Side-chain swaps in a nanobody against a Haematobacter NlpC/P60 protein

The starting design was a 118-residue nanobody modelled against an NlpC/P60 domain-containing protein from Haematobacter. Every structure and outcome described here was computed, and none was measured by experiment. Residues are numbered sequentially along each chain, without an antibody numbering scheme.

Target sequence: MSAWWADYIGVEYGEEPGKFTCWSLVRQVYADQLGIDLPVYGEIEASDLLRVARAMDAGQASDGWIEVMEPREYDVILMRAPRGNGRVVHVGVVAGGGCLHVEQSTATCLVPLQHFSVAGRIKGFRRKSDEQTGNG

Starting design: EVQLVESGGGLVQPGGSLRLSCTASGMRLVIFEMGWYRQAPGNQRELAATITDYGKTNYADSVKGRFTISRDKNTVYLQMNSLKPEDTAVYYCHLVIWRASRGLVDYWGQGTQVTVSS

The predicted pose of the binder on its target:
Amino acid sequence: MSAWWADYIGVEYGEEPGKFTCWSLVRQVYADQLGIDLPVYGEIEASDLLRVARAMDAGQASDGWIEVMEPREYDVILMRAPRGNGRVVHVGVVAGGGCLHVEQSTATCLVPLQHFSVAGRIKGFRRKSDEQTGNG
Amino acid sequence: EVQLVESGGGLVQPGGSLRLSCTASGMRLVIFEMGWYRQAPGNQRELAATITDYGKTNYADSVKGRFTISRDKNTVYLQMNSLKPEDTAVYYCHLVIWRASRGLVDYWGQGTQVTVSS
């Protein structure tokens, strides 16, 4: 049948109802496809992801995120500014071996991980290691 | 299917208070906006108050300082204080949500009557 990510393609960037920020796209995918309710992690501004990245690194080990080197379907992709202190400023999710993500000018799209729009920005990958355990 | 169940309307004297509630069920709500619109006889339906899944609120100018919207999971509450005859209307619960196969979708409750009169 059609790929699971097809329904997300074209949804615009935004905080308005019916639009996605980069983290809210990931939250929607996890809810729809995996039945997992990911937290907001205290981020109020849609593009400010420092708290999301800290949650995945600072190890709420009970949150079940692990760092992985080889991406698999549904892994979270952490991305940074090309010229900064390495701060995470963007996220996506692995879909069909690519990066499903949303940015302000492009709407939700799927690009290969080596695509110039993402390749140099990738800081790493995070996998939710827990099954449906209820720690989330 | 999504269902919105409203309660809390009624008759109250000017200066009184009412608390409306609305519970959304039938779907996992992740990214959404819920709230209340109202419609007096002969008027168009107008915003009263809304709240997002991350807690951002919006109020019509005519109710600021008197109405407070809040949320607990899939239930939103509208605390209405210092009620005036002008607040008399049918209050409709409203949910806006994105659905994978449908895009942006909204749902309306059946409405609850609020009457402010001496």

The nanobody sat across helices and loops near the target's N-terminus. In CDR1, R28 formed a salt bridge with target D37, V30 met target R27, I31 lay on target F20 and S24, and E33 touched target P17. D53 of CDR2 paired with target R27. In CDR3, W98 lay against target D7, Y8, V11, G18, F20 and Q28, with V96, A100 and L104 making smaller contacts. Below, residues belong to the binder unless marked as the target's.

1. The first mutant combined R28F and L104Y. R28 had touched target A31, G35 and D37, and L104 had rested on target P17 and G18. With these swaps, predicted binding went down sharply. No reliable pose emerged; the lost salt bridge or the bulk of either ring could have been responsible.

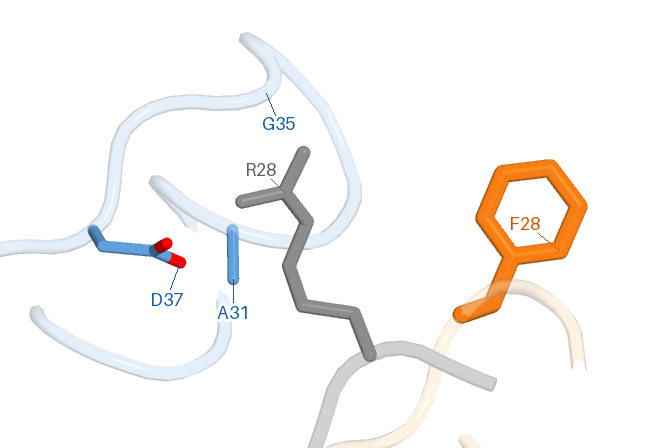
R28F, laid onto the earlier pose, is shown by target A31, G35 and D37, with the old side chain gray, the new one orange and target residues blue. The close-ups each come from a single predicted structure, whose polar contacts are dashed; the discussion ignores those that don't recur across predictions.

2. I31L, E33T and S101T were made together. I31 had lain on target F20 and S24, E33 had met target P17, and S101 had grazed target D7. Benchmarked against the best design so far, this mutant ranked lower for predicted binding. Its placement was uncertain, so no swap could be singled out.

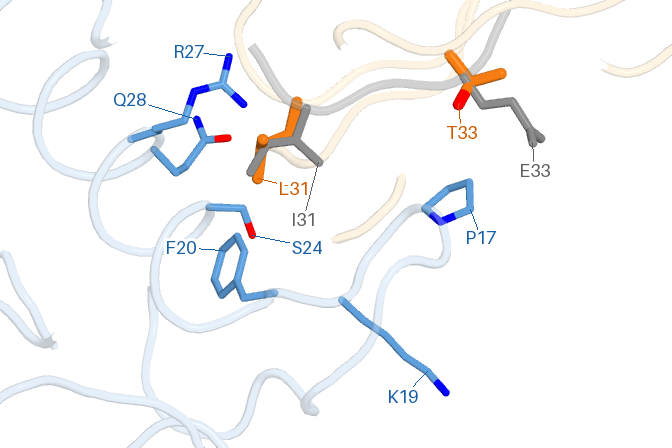
I31L and E33T are shown near target P17, F20, S24 and R27.

3. V30Q, W98T and A100N replaced a valine with a backbone hydrogen bond to target R27, the broadly packed tryptophan, and an alanine beside target D7. Introducing them greatly lowered the predicted affinity. The mutant found no dependable pose. Losing the large indole ring was a plausible cause, though it was not isolated.

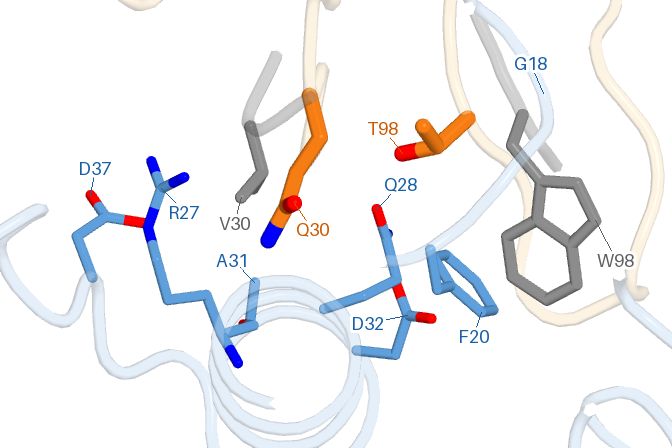
W98T and V30Q, laid onto the earlier pose, are shown near target G18, F20, R27 and Q28.

4. S101G removed a CDR3 side chain that only brushed target D7. When this swap was made, predicted binding went up, and the mutant became the best design so far. G101 formed a backbone hydrogen bond to target D7. Glycine's flexibility probably let the loop turn its main chain toward the aspartate.

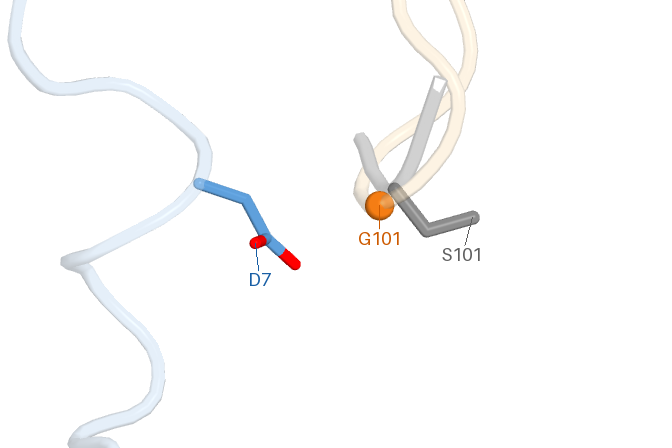
S101G is shown beside target D7.

5. E33G and L104N altered two residues that rested on target P17. Against the best design so far, the mutant ranked higher for predicted binding, and both swaps were carried forward. G33 hardly reached the proline, while N104 hydrogen-bonded to the backbone of target G18. R28 lost its contacts, salt bridge included, as V30 reached target D37 and I31 reached target R27. The gain may have come from the new hydrogen bond or from removing a carboxylate near an acidic loop.

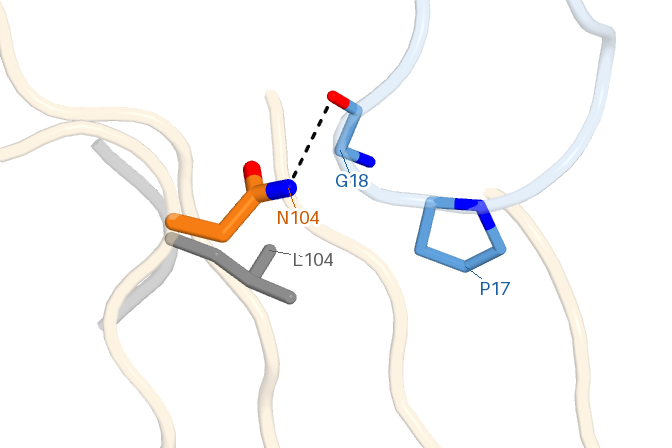
L104N is shown beside target P17 and G18.

6. This mutant carried R28I, A100P and N104L. R28 now had no stable partner, A100 touched target D7, and N104 bonded to target G18. Introducing the three swaps cut the predicted affinity steeply. No convincing pose was found. Proline may have distorted the loop beside G101, but the other swaps could not be excluded.

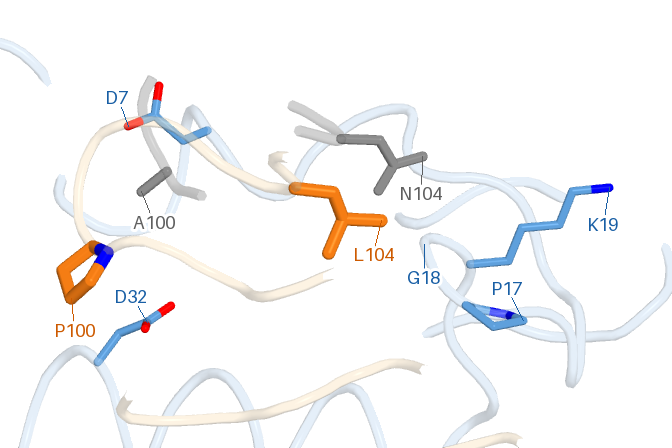
A100P and N104L, laid onto the earlier pose, are shown near target D7, P17 and G18.

7. T52K, D53W and Y54F remodelled CDR2. T52 had skimmed target E15 and P17, D53 had paired with target R27, and Y54 had bonded to the backbone of target E15 and touched target V40. With these swaps, predicted binding fell far. The nanobody adopted a different pose, with K52 on target P17, F54 on target R27 and Q28, and W53 scarcely engaged. Losing both polar anchors may have dislodged it.

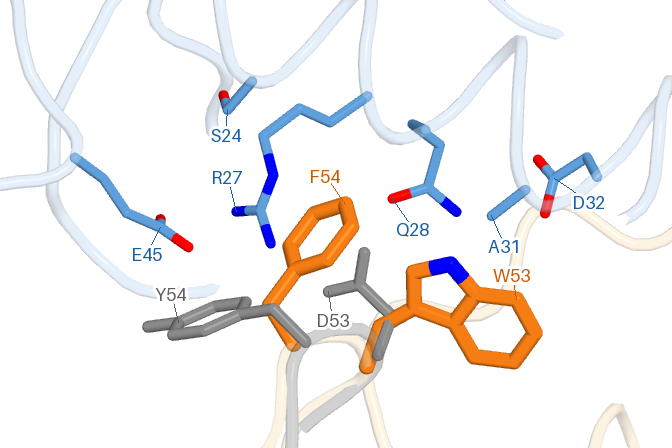
Y54F and D53W are shown near target R27, Q28 and D32, with the old binder laid onto the new pose.

8. G33I added a branched side chain where glycine had barely reached target P17. Compared with the best design so far, it ranked far lower for predicted binding. Yet I33 packed on the proline, and R28 regained its salt bridge to target D37. V30 and I31 traded partners, suggesting that CDR1 had resettled, but the contacts did not explain the loss.

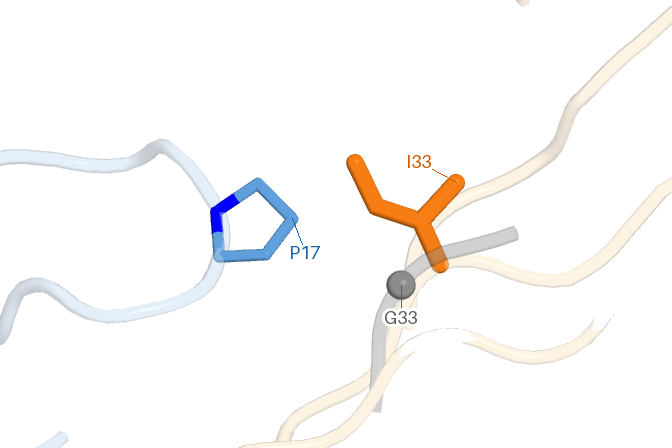
G33I is shown beside target P17.

9. R28I, G33I and N104L were combined, replacing the unengaged arginine, the glycine near target P17 and the asparagine bonded to target G18. Introducing them raised the predicted affinity, and all three were kept. In a shifted pose, I28 packed on target A31, G35, I36 and D37, I33 on target P17, and L104 on target P17 and G18. V30 moved onto target R27 and Q28. Each swap had appeared in a poorer mutant, so these hydrophobic side chains seemed to depend on their context.

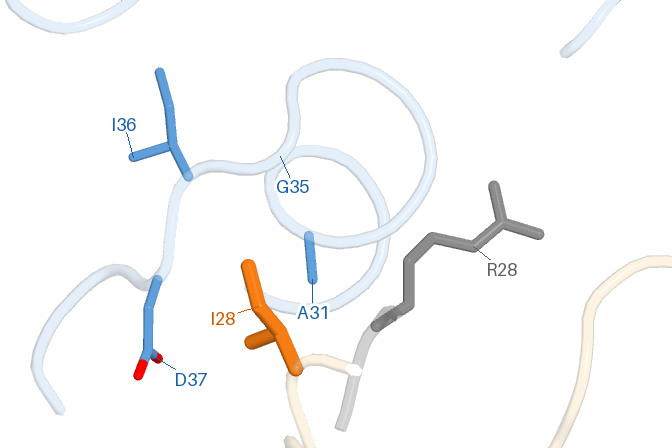
R28I is shown by target A31, G35, I36 and D37, with the old binder laid onto the new pose.

10. I31Y and A100M enlarged two side chains. I31 had packed on target E16, P17, F20 and S24, and A100 on target D7. When both were swapped, predicted binding went down. M100 additionally reached target Y8 and D32, and D53 regained its salt bridge, but Y31 left target P17 and F20 for more polar neighbours. That lost nonpolar packing may have outweighed the gains.

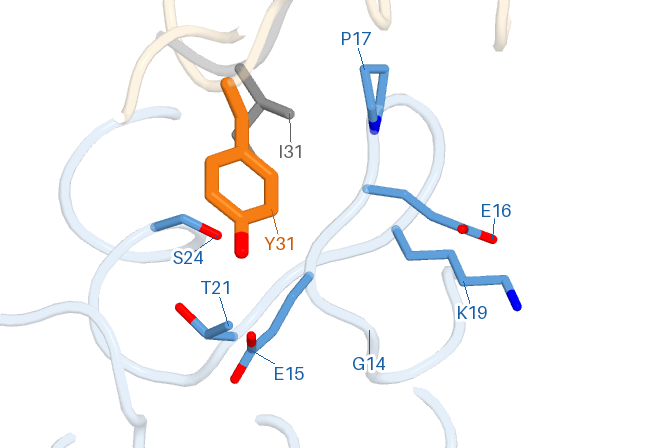
I31Y is shown near target E15, E16, T21 and S24.

11. I31Y was next paired with V96I; both original residues had touched target P17. This mutant ranked far below the best design so far for predicted binding. I96 stayed on the proline, and Y31 hydrogen-bonded to the backbone of target G14, E15 and E16 but again left target P17 and F20. These bonds apparently failed to compensate, although the added bulk of I96 may also have contributed.

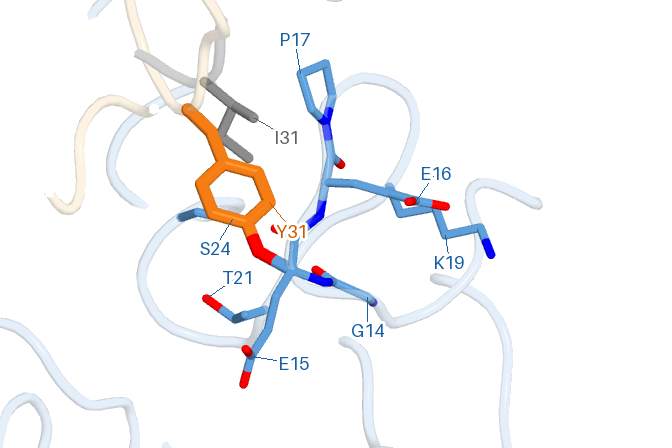
I31Y is shown near target G14, E15, E16 and K19.

12. V30W, I33L and L104I changed the valine on target R27 and Q28 and two residues covering target P17. Introducing them lowered the predicted affinity severely. The pose could not be assigned with confidence. Tryptophan may have been too large, or the altered branching may have spoiled the fit around the proline.

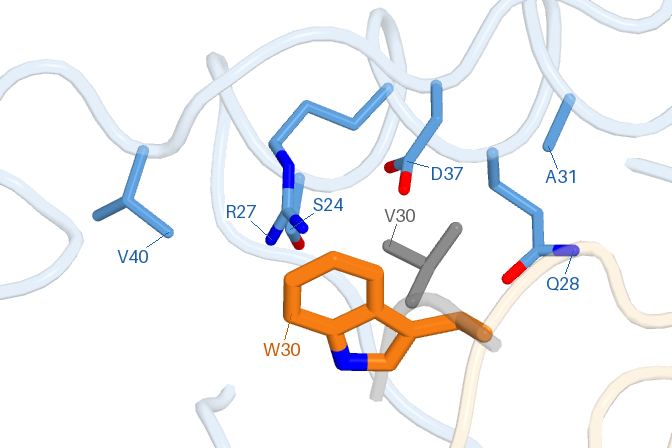
V30W, laid onto the earlier pose, is shown near target R27, Q28 and D37.

13. I28V removed one carbon from the side chain lying on target A31, G35, I36 and D37. With this swap alone, predicted binding dropped sharply. V28 kept target A31 and D37 but lost G35 and I36, suggesting that isoleucine's extra reach mattered in this pose.

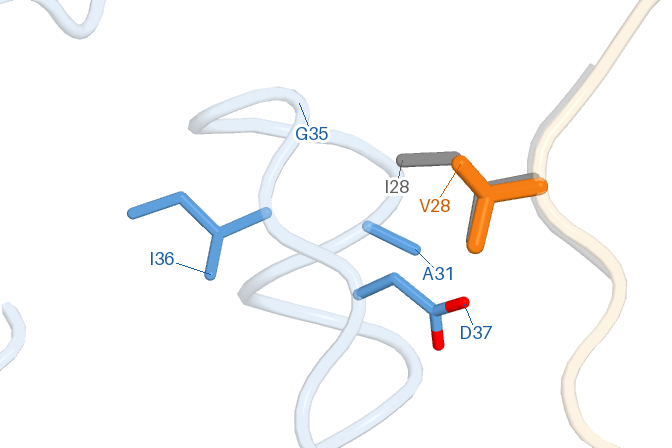
I28V is shown by target A31, G35, I36 and D37.

14. I28M, Y54R and W98N replaced that same isoleucine, the tyrosine on target E15 and the tryptophan spanning target Y8 and F20. Benchmarked against the best design so far, the mutant ranked much lower for predicted binding. As in mutant 3, no trustworthy pose appeared without W98, though other swaps again accompanied its loss.

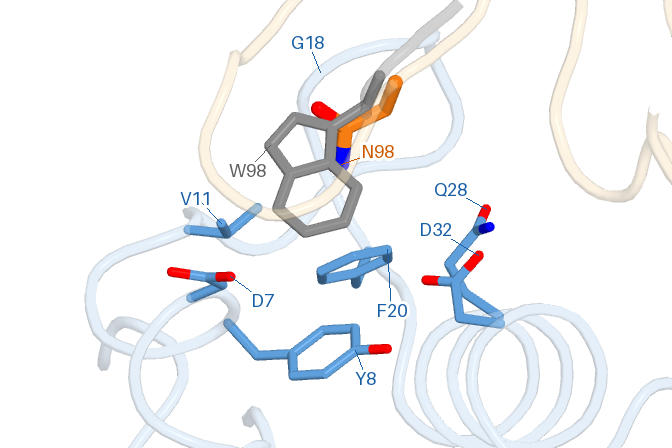
W98N is shown near target Y8, V11, F20 and Q28.

15. Y54D exchanged the ring resting on target E15 for a carboxylate. Introducing it left the predicted affinity about the same, and it was not kept. D54 lay close to the like charge of target E15, and I31 lost touch with target F20. The position seemed tolerant, perhaps because solvent screened the charges.

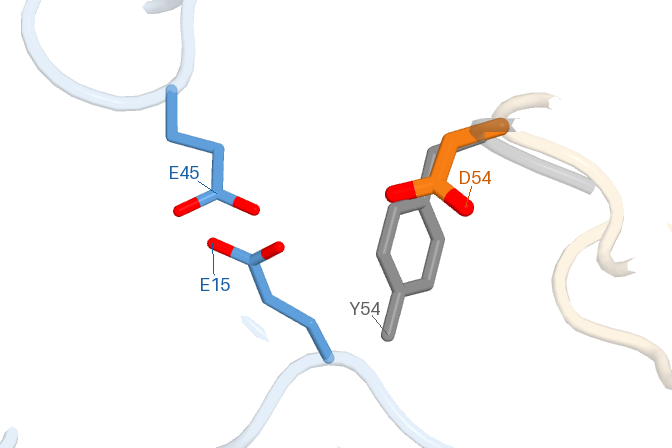
Y54D is shown near target E15 and E45.

16. I31L moved the branch of the side chain packed on target E16, P17, F20 and S24. When this swap was made, predicted binding went down. L31 touched only target E15. Since the two residues are isomers, shape probably mattered more here than hydrophobicity alone.

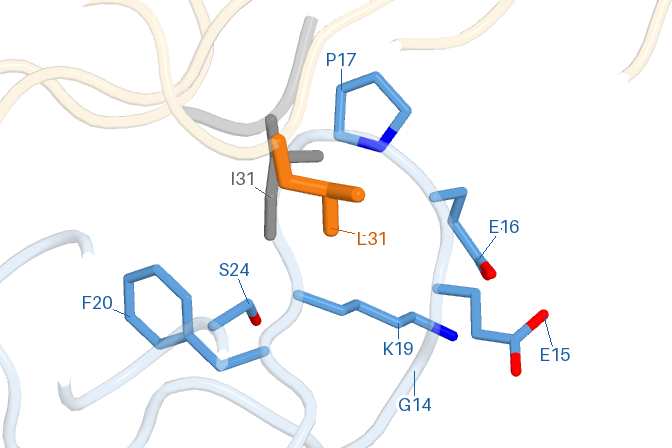
I31L is shown near target E15, P17, F20 and S24.

17. L29A and I31R replaced a leucine that grazed target R27 and the isoleucine on target E16, P17, F20 and S24. The mutant ranked far beneath the best design so far for predicted binding. A29 skimmed target Q28, and R31 bonded to the backbone of target E15 while retaining F20 and S24. I28 lost target G35, I36 and D37, so either swap may have displaced CDR1.

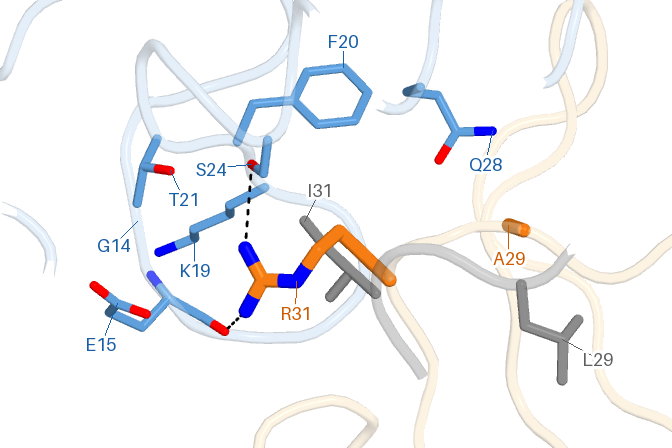
I31R and L29A are shown near target E15, F20, S24 and Q28.

The best design overall was mutant 9, which differed from the start by R28I, E33I and S101G. It ranked far above the start for predicted binding, and its interface was modelled with moderate confidence.

Final design: EVQLVESGGGLVQPGGSLRLSCTASGMILVIFIMGWYRQAPGNQRELAATITDYGKTNYADSVKGRFTISRDKNTVYLQMNSLKPEDTAVYYCHLVIWRAGRGLVDYWGQGTQVTVSS

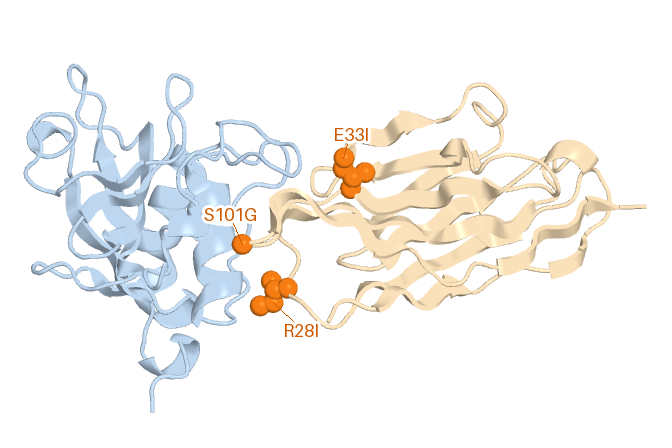
The final complex is shown with the target pale blue, the binder pale orange and the side chains that differ from the start as orange spheres.

The predictions favored closely fitted, mostly nonpolar side chains on this target. Isoleucine suited position 28, reaching target G35 and I36, and position 31, spanning target P17 and F20. I33, V96 and L104 together covered target P17, although I33 was favored only alongside I28 and L104. W98 made the broadest contact, V30 and A100 added small ones, and glycine was preferred to serine at 101, while position 54 tolerated a charge. The predictions disfavored shortening I28 or replacing I31, as well as combinations that removed W98, enlarged V30 or A100, or rebuilt CDR2. Added hydrogen bonds and salt bridges did not reliably improve predicted binding where they came at the expense of this packing.